Editing a nanobody against a bacterial four helix bundle protein

Target, a bacterial four helix bundle protein: MGARTYEDLEIWQRSHAFVLRMYAITANFPREELFGLSSQLRRAAVSIAANIAEGFVKRSKNEKLRFYNIAHGSLEECRYYLRLALDLKYADTTAETRELAEISRMFDAYQRAIAASRYKSLAGFAIGVASGCWLLASGFRW

Starting nanobody, numbered sequentially along the chain: QVQLVESGGGLVQAEGSLRLSCLVSGDVDDLVNVGWYRQAPGKQREFVARILVLDSIKYADSVRGRFTISKDNSKKTLYLQMGSLQPEDTAVYYCRLIHFRQYWGQGTQVTVSS

Backbone model:
């Protein structure tokens, strides 16, 4: 039994937890950053999880890869913002940066698995999960 | 455990000068994001000057050219040299440090008489 919604995906779960962490951290940034770094980091973080969710429901492998690539790009944008926050002394973002590195490796593996499946039939999961989880019974685990 | 203590305030006549100091104690090796704010009676606290990473300095328009912010990392001290003081500069002056959270001093009164 594969993932029934994007909420069953570990990559989404960890990305969503990261989003929540970014809201907590940026709440403590100086007020002068409310419409600056705080806003930019929140937007980029939300984009990670939102694009995973959107890619999950796409049936085309190419469309899935497009959305997951957008999500991965937003992850790298967050990596920069965390480094900036650290250098400006707004927050010690070391642990969150390590978490992003782990999520990034999950993105690499997930995208490779989707790309490799171009030469194999998709064993369908009928509810919104199948395309994101077509390697469920094999070694597609992180 | 980080503490900020301002000093150097007082009463001064218009056109006079004062130098404020802010001593930072605790586990802070480098004063990267520091600044001065002030609050006049009945008004909101307002920005005066700050130093950011790479020693980038910004001043409020109302003090540009009259005030100079500086720091001494070895003494863990932030300074505000105030010149050409006017009665409208009368306020409680606070130093602020951002070091993974915001820290404020207790404030020092500056009163400029005409």
């Amino acid at each position: 039994m594969g993932a029934r919604t994007y909420e069953d995906l570990e990559i989404w779960q960890r990305s969503h937890a990261f989003v929540l962490r970014m809201y907590a951290i940026t709440a403590n940034f100086p007020r002068e950053e409310l419409f600056g770094l705080s806003s930019q980091l929140r937007r980029a973080a939300v984009s990670i999880a939102a694009n995973i969710a959107e890619g999950f429901v796409k049936r085309s492998k190419n469309e899935k890869l497009r959305f997951y690539n957008i999500a991965h790009g937003s992850l790298e944008e967050c990596r920069y913002y965390l480094r900036l926050a650290l250098d400006l002394k707004y927050a010690d973002t070391t642990a969150e940066t390590r978490e992003l590195a782990e999520i990034s490796r999950m993105f690499d593996a997930y995208q490779r698995a989707i790309a490799a499946s171009r030469y194999k039939s998709l064993a369908g999961f009928a509810i919104g999960v199948a395309s994101g989880c077509w390697l469920l019974a094999s070694g597609f685990r992180w | 455990q980080v503490q900020l203590v301002e000093s150097g305030g007082g009463l001064v006549q218009a056109e006079g000068s004062l130098r404020l100091s802010c001593l930072v104690s605790g586990d802070v090796d480098d004063l990267v994001n520091v600044g001065w704010y002030r609050q006049a009676p009945g008004k909101q606290r307002e920005f005066v000057a700050r130093i950011l990473v790479l020693d980038s300095i910004k001043y409020a328009d109302s003090v540009r050219g009259r005030f100079t912010i500086s720091k001494d990392n070895s003494k863990k001290t932030l300074y505000l040299q105030m010149g050409s003081l006017q009665p409208e500069d009368t306020a409680v002056y606070y130093c602020r440090l951002i070091h993974f959270r915001q820290y404020w001093g207790q404030g020092t009164q500056v009163t400029v008489s005409s």

None of these binders was made or tested; all structures and binding effects are predictions.

Candidate 1. The edits L52->T/I98->L changed CDR2 and CDR3 of the starting nanobody, the first parent sequence. That sequence had no reliable modelled position on the target, so neither old residue had assignable contacts. The predicted consequence was weakened binding. The candidate also lacked a reliable position, leaving no structural explanation, and the parent sequence was kept.

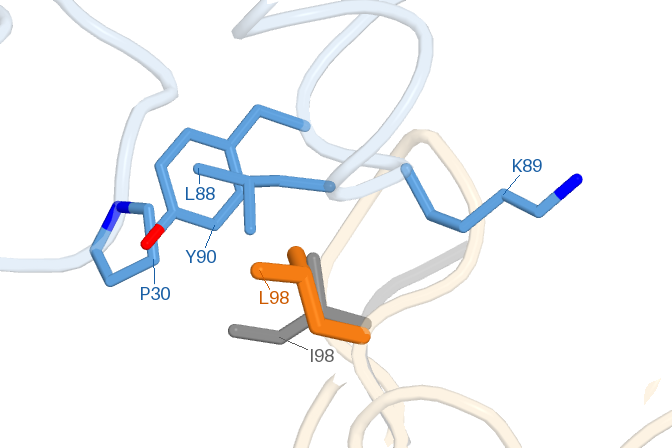
I98->L near target P30, L88, K89 and Y90, with the old side chain in gray, the new one in orange and target residues in blue. The close-ups each come from a single predicted structure, whose polar contacts are dashed; the text follows the consensus of the predictions, so the two can differ.

Candidate 2. L52->T was made alone, replacing a CDR2 leucine of unknown contacts with a smaller, polar residue. Once it was introduced, the predicted interaction stayed about the same. The placement remained uncertain, and the edit was not adopted. This suggested that I98->L had contributed to the decline in candidate 1, although comparisons between poorly placed designs were weak evidence.

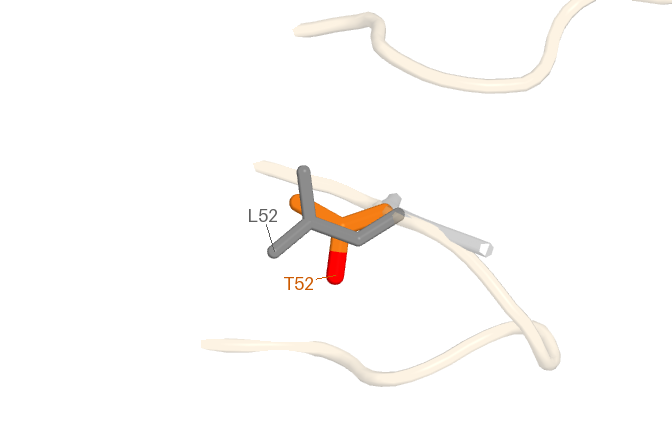
L52->T, with no target residue near enough to be drawn.

Candidate 3. F100->L/Q102->N removed an aromatic ring and shortened an amide side chain in CDR3, at positions with no established contacts. Predicted target engagement was reduced relative to the parent sequence. No dependable complex emerged to show which edit was responsible, and both were discarded.

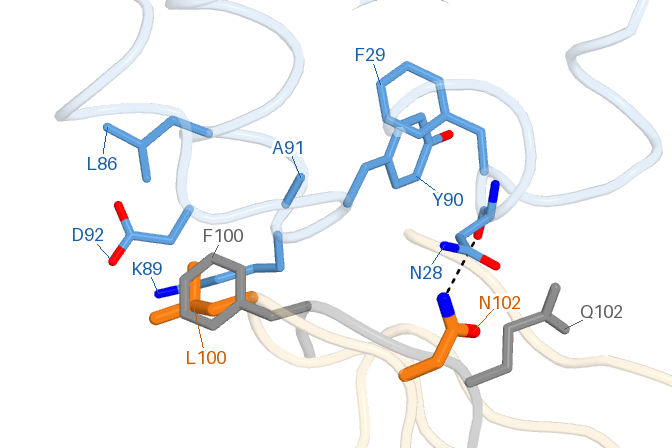
F100->L/Q102->N beside target N28, F29, L86 and K89 to D92.

Candidate 4. N33->R/F100->V put a long, positive side chain in CDR1 and a small, branched one in CDR3, again replacing residues without known partners. When introduced into this binder, the pair impaired predicted binding. The nanobody still had no settled position, so the cause was unclear, and the parent sequence stood.

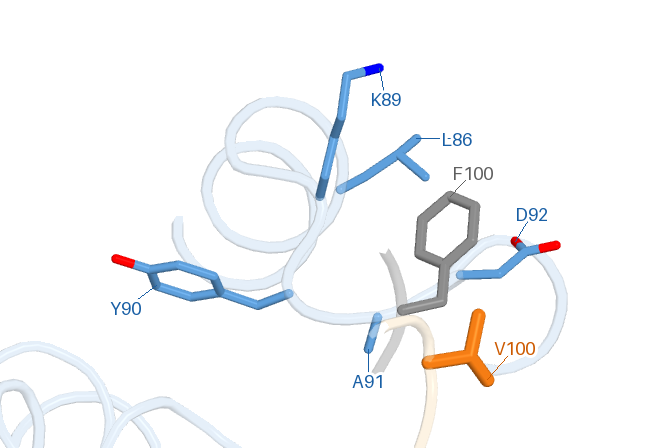
F100->V beside target L86 and K89 to D92.

Candidate 5. I98->L/Q102->P altered two CDR3 residues whose contacts were undefined. The predicted consequence was greatly strengthened binding, and this candidate became the parent sequence. The nanobody now took up a credible position, with L98 against target P30 and Y90, and P102 against target N28. Leucine plausibly suited the nonpolar surfaces of the proline and tyrosine rings, while the new proline may have restrained CDR3 in a useful shape. Because I98->L had also appeared in candidate 1, the gain seemed to depend on Q102->P or on the combination, but the proline was never tried alone.

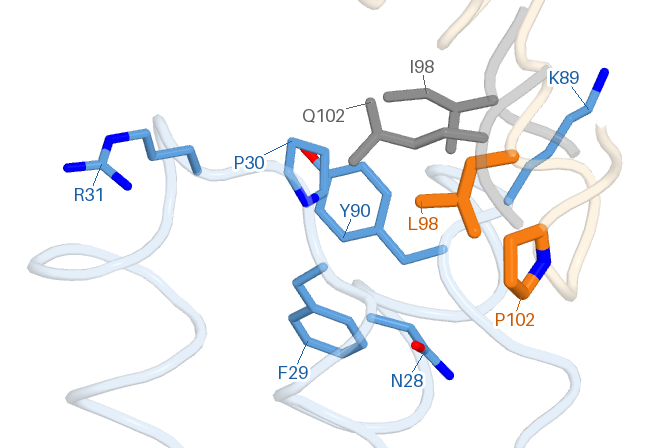
I98->L/Q102->P with target N28 to R31, K89 and Y90.

Candidate 6. K58->D reversed the charge of a CDR2 residue that rested against E32, in a target helix. Once it was introduced, the predicted interaction weakened sharply. The model no longer placed the nanobody reliably, and the edit was dropped. Aspartate probably set a negative charge close to the negative E32, and it was also too short to offer the contact surface of lysine.

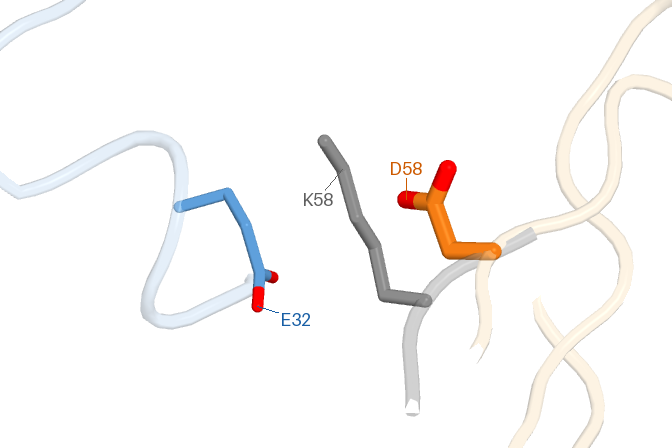
K58->D and target E32.

Candidate 7. L52->P/F100->V changed residues at two parts of the interface. Binder L52 lay against target P30 and E32. Binder F100 touched target L86, K89, A91 and D92, and its backbone was hydrogen-bonded to that of K89. Predicted engagement fell far below that of the parent sequence, which was retained. No trustworthy binding geometry remained. Proline could have distorted CDR2, and valine could have covered too little of the surface occupied by the ring, but the two effects were not separable.

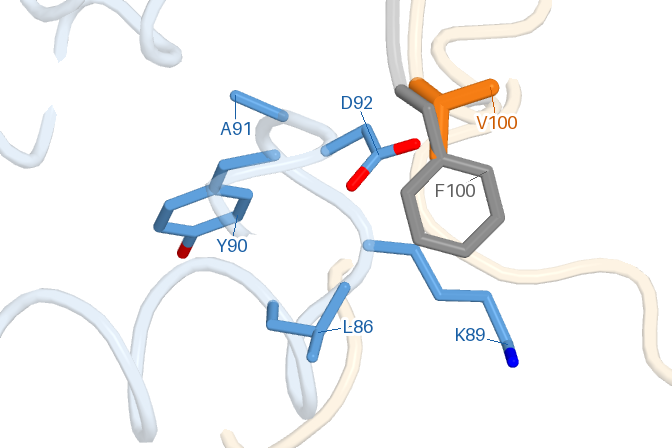
F100->V alongside target L86, K89, Y90, A91 and D92.

Candidate 8. In N33->F/L52->N, the first edit replaced a CDR1 asparagine that hydrogen-bonded to the backbone of target L88 and touched Y90. The second replaced the leucine against target P30 and E32. Together they severely impaired predicted binding and were rejected. The complex became too uncertain to assign contacts. A phenylalanine side chain could not supply the hydrogen bond, and asparagine offered P30 less nonpolar surface, so either change could have contributed.

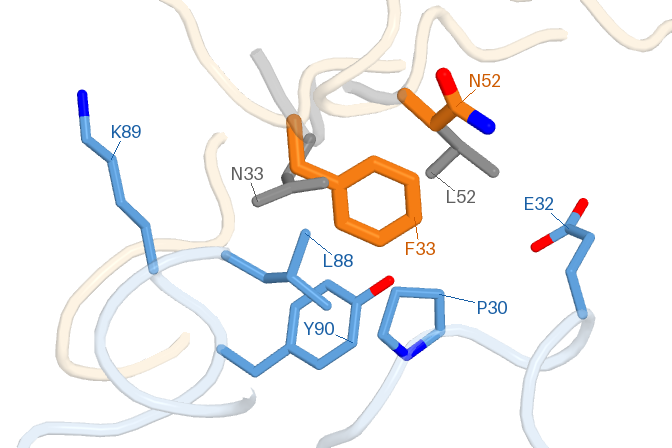
N33->F/L52->N overlaid on the parent's pose, with target P30, E32 and L88 to Y90.

Candidate 9. K58->Y placed an uncharged aromatic residue at the CDR2 position that contacted target E32. The predicted consequence was strengthened binding, and the edit was carried forward. Y58 still lay against E32, while elsewhere binder D29 gained a salt bridge to target K89. A positive charge was therefore not required at position 58. Taken with candidate 6, the result suggested a preference for a side chain large enough to pack on the glutamate without repelling it, although the new salt bridge might also have helped.

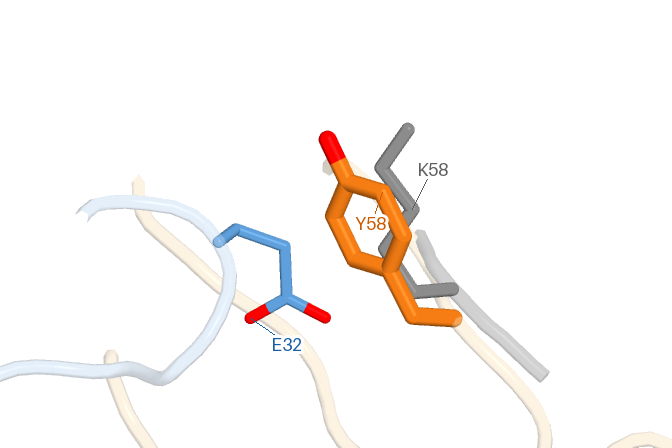
K58->Y and target E32.

Candidate 10. F100->I exchanged the CDR3 ring for a branched aliphatic side chain. In the current parent sequence, F100 contacted target L86, K89, A91 and D92 and formed backbone-to-backbone hydrogen bonds with K89 and D92. Once isoleucine was introduced, the predicted interaction became much weaker, and the edit was set aside. The nanobody lost its defined position. This single edit indicated that hydrophobicity alone was insufficient here. The broad, flat ring probably fitted the target surface and helped hold the two backbones together.

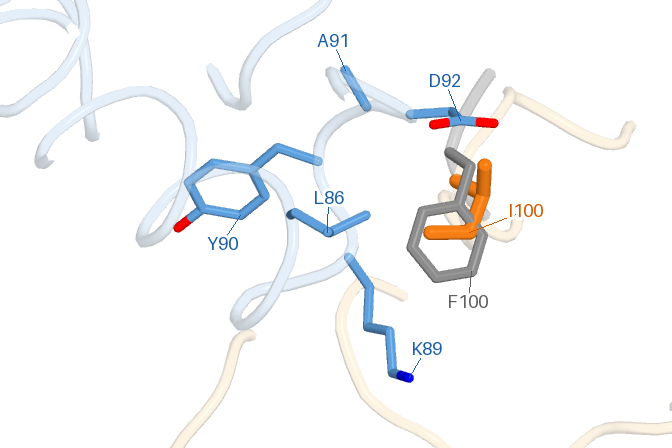
F100->I next to target L86 and K89 to D92.

Candidate 11. N33->D/L52->F made the binder's contact with target L88 and Y90 acidic, and enlarged the residue resting on target P30 and E32. Predicted engagement was greatly reduced, so the parent sequence stayed. No convincing placement was found. Aspartate lacked the amide group with which asparagine probably donated a hydrogen bond to the L88 backbone, and phenylalanine may have crowded the space that leucine filled. Neither explanation was tested separately.

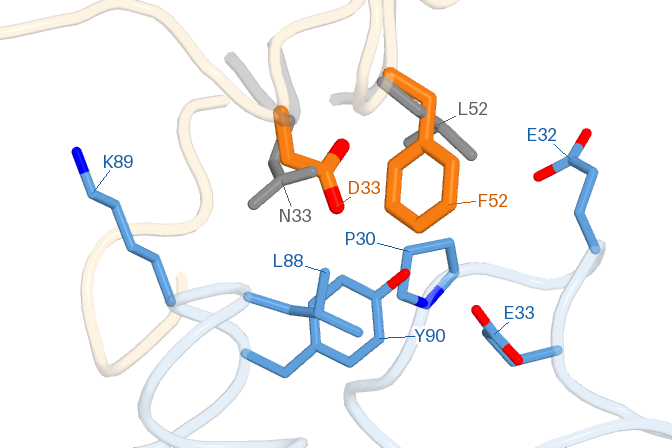
N33->D/L52->F overlaid on the parent's pose, near target P30, E32, E33 and L88 to Y90.

Candidate 12. N33->D/V53->M changed two binder residues that met target L88, N33 through a hydrogen bond to its backbone and V53, in CDR2, through packing. When introduced, the pair strongly impaired predicted binding, and neither edit was kept. The binding geometry was again unresolved. The recurrence of N33->D made the missing hydrogen bond donor a plausible shared cause, though the longer methionine might also have fitted poorly against L88.

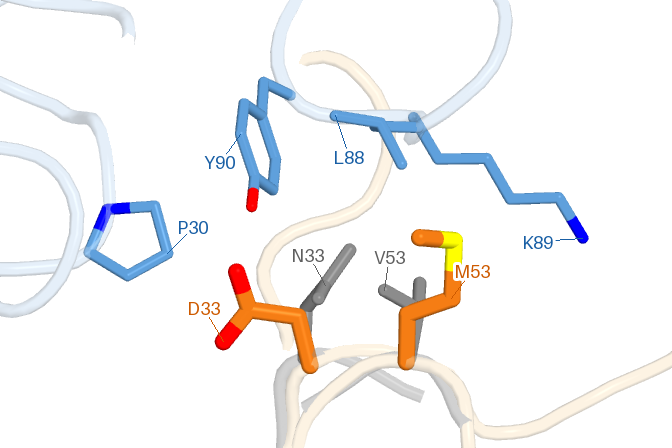
N33->D/V53->M overlaid on the parent's pose, with target P30, L88, K89 and Y90.

Candidate 13. R50->N/F100->Y shortened and neutralized a CDR2 arginine that packed on target E32 and formed a salt bridge with it. It also added a hydroxyl to the ring against target L86, K89, A91 and D92. The predicted consequence was strengthened binding, and this candidate became the parent sequence. N50 hydrogen-bonded to E32, and Y100 retained the packing and backbone hydrogen bonds of phenylalanine. Binder F47, in the framework, gained contact with target R31, while the salt bridge from binder D29 to target K89 disappeared. Removing arginine may have let the nanobody settle closer to the positive R31, and tyrosine preserved the aromatic shape. The gain could not be assigned to either edit, but neither lost salt bridge appeared essential.

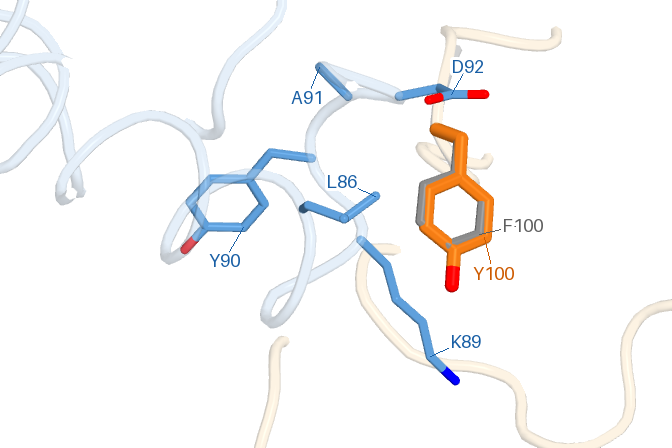
F100->Y with target L86, K89, Y90, A91 and D92.

Candidate 14. L52->V/Y100->G shortened the binder side chain against target P30 and E32 and removed the one against target L86, K89, A91 and D92. Once these edits were introduced, the predicted interaction weakened greatly, and they were discarded. The model gave no dependable arrangement of the chains. Glycine could in principle still form backbone hydrogen bonds, but it offered no side-chain packing and probably loosened CDR3. Valine may have added to the loss.

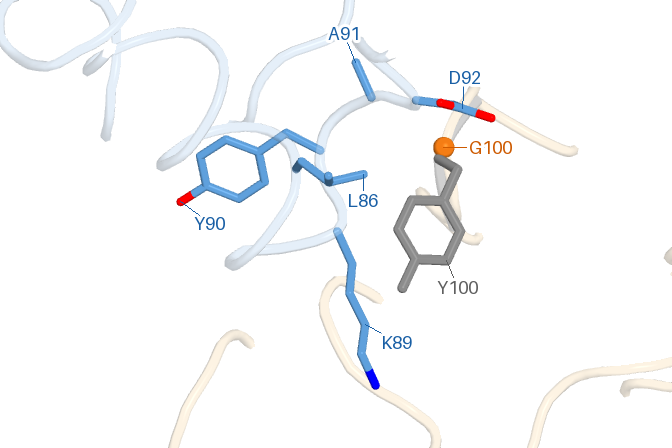
L52->V was accompanied by Y100->G, which is shown overlaid on the parent's pose with target L86 and K89 to D92.

Candidate 15. Y100->F/P102->Q restored two starting residues in CDR3, replacing the tyrosine along the target's K89 to D92 loop and the proline against target N28. Predicted engagement was reduced relative to the parent sequence, which was kept. The complex nevertheless remained well defined. F100 made the same contacts as tyrosine, and Q102 both touched N28 and hydrogen-bonded to it. The contacts therefore did not explain the decline. Loss of the proline's rigidity or of the tyrosine hydroxyl might have mattered, but proline was not required for a stable placement in this background.

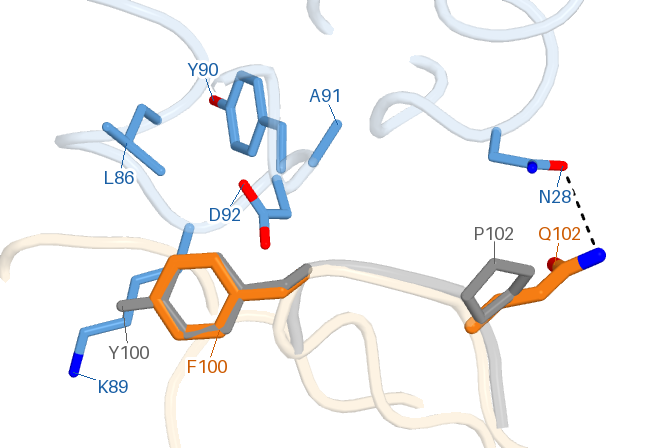
Y100->F/P102->Q with target N28, L86 and K89 to D92.

Candidate 16. Y100->N/P102->M put a small polar residue in place of the ring against target L86, K89, A91 and D92, and a flexible one in place of the proline at target N28. When introduced into this binder, the pair severely impaired predicted binding and was not adopted. No reliable contacts could be assigned. The result agreed with the other nonaromatic replacements at position 100, although methionine may have shared responsibility.

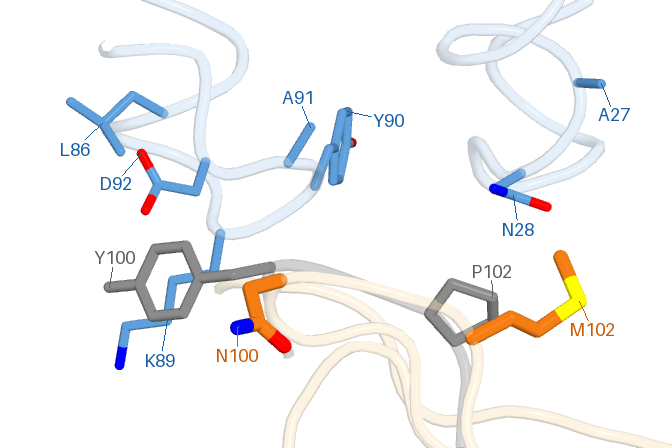
Y100->N/P102->M overlaid on the parent's pose, with target A27, N28, L86 and K89 to D92.

The best design was candidate 13, carrying R50->N/K58->Y/I98->L/F100->Y/Q102->P. Its predicted binding was far better than that of the starting nanobody, and its interface was modelled with moderate confidence.

Final sequence: QVQLVESGGGLVQAEGSLRLSCLVSGDVDDLVNVGWYRQAPGKQREFVANILVLDSIYYADSVRGRFTISKDNSKKTLYLQMGSLQPEDTAVYYCRLLHYRPYWGQGTQVTVSS

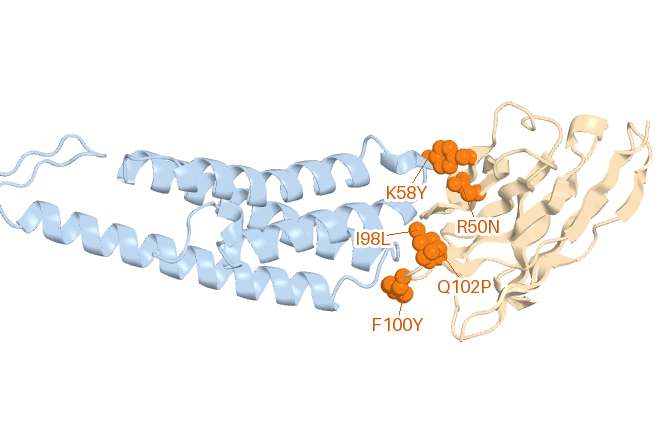
The whole final complex, with the target in pale blue, the binder in pale orange and side chains that differ from the start as orange spheres.

The predictions favored a binder that spanned two neighboring target segments, N28 to E32 and L86 to D92, where helices meet loops. The clearest preference was for an aromatic residue at binder position 100, tyrosine or phenylalanine, packing on target L86, K89, A91 and D92 while its backbone paired with K89 and D92. Binder L98 linked the two segments through contacts with target N28, F29, P30 and Y90. Binder P102 lay against target N28, whose backbone formed a hydrogen bond with binder R96.

Around target E32, the predictions favored neutral partners, with tyrosine packing at binder position 58 and asparagine hydrogen-bonding at position 50, the latter tested only alongside F100->Y. Binder F47 covered the adjacent target R31. The models also supported keeping binder N33 for its hydrogen bond to the target L88 backbone, and the aliphatic L52 and V53 against target P30 and L88, respectively, although the unfavorable results at these positions all came from paired edits. The changes to avoid, according to the predictions, were an acidic residue at position 58, a nonaromatic residue at position 100 and, less certainly, replacing N33 or changing the size or polarity of L52.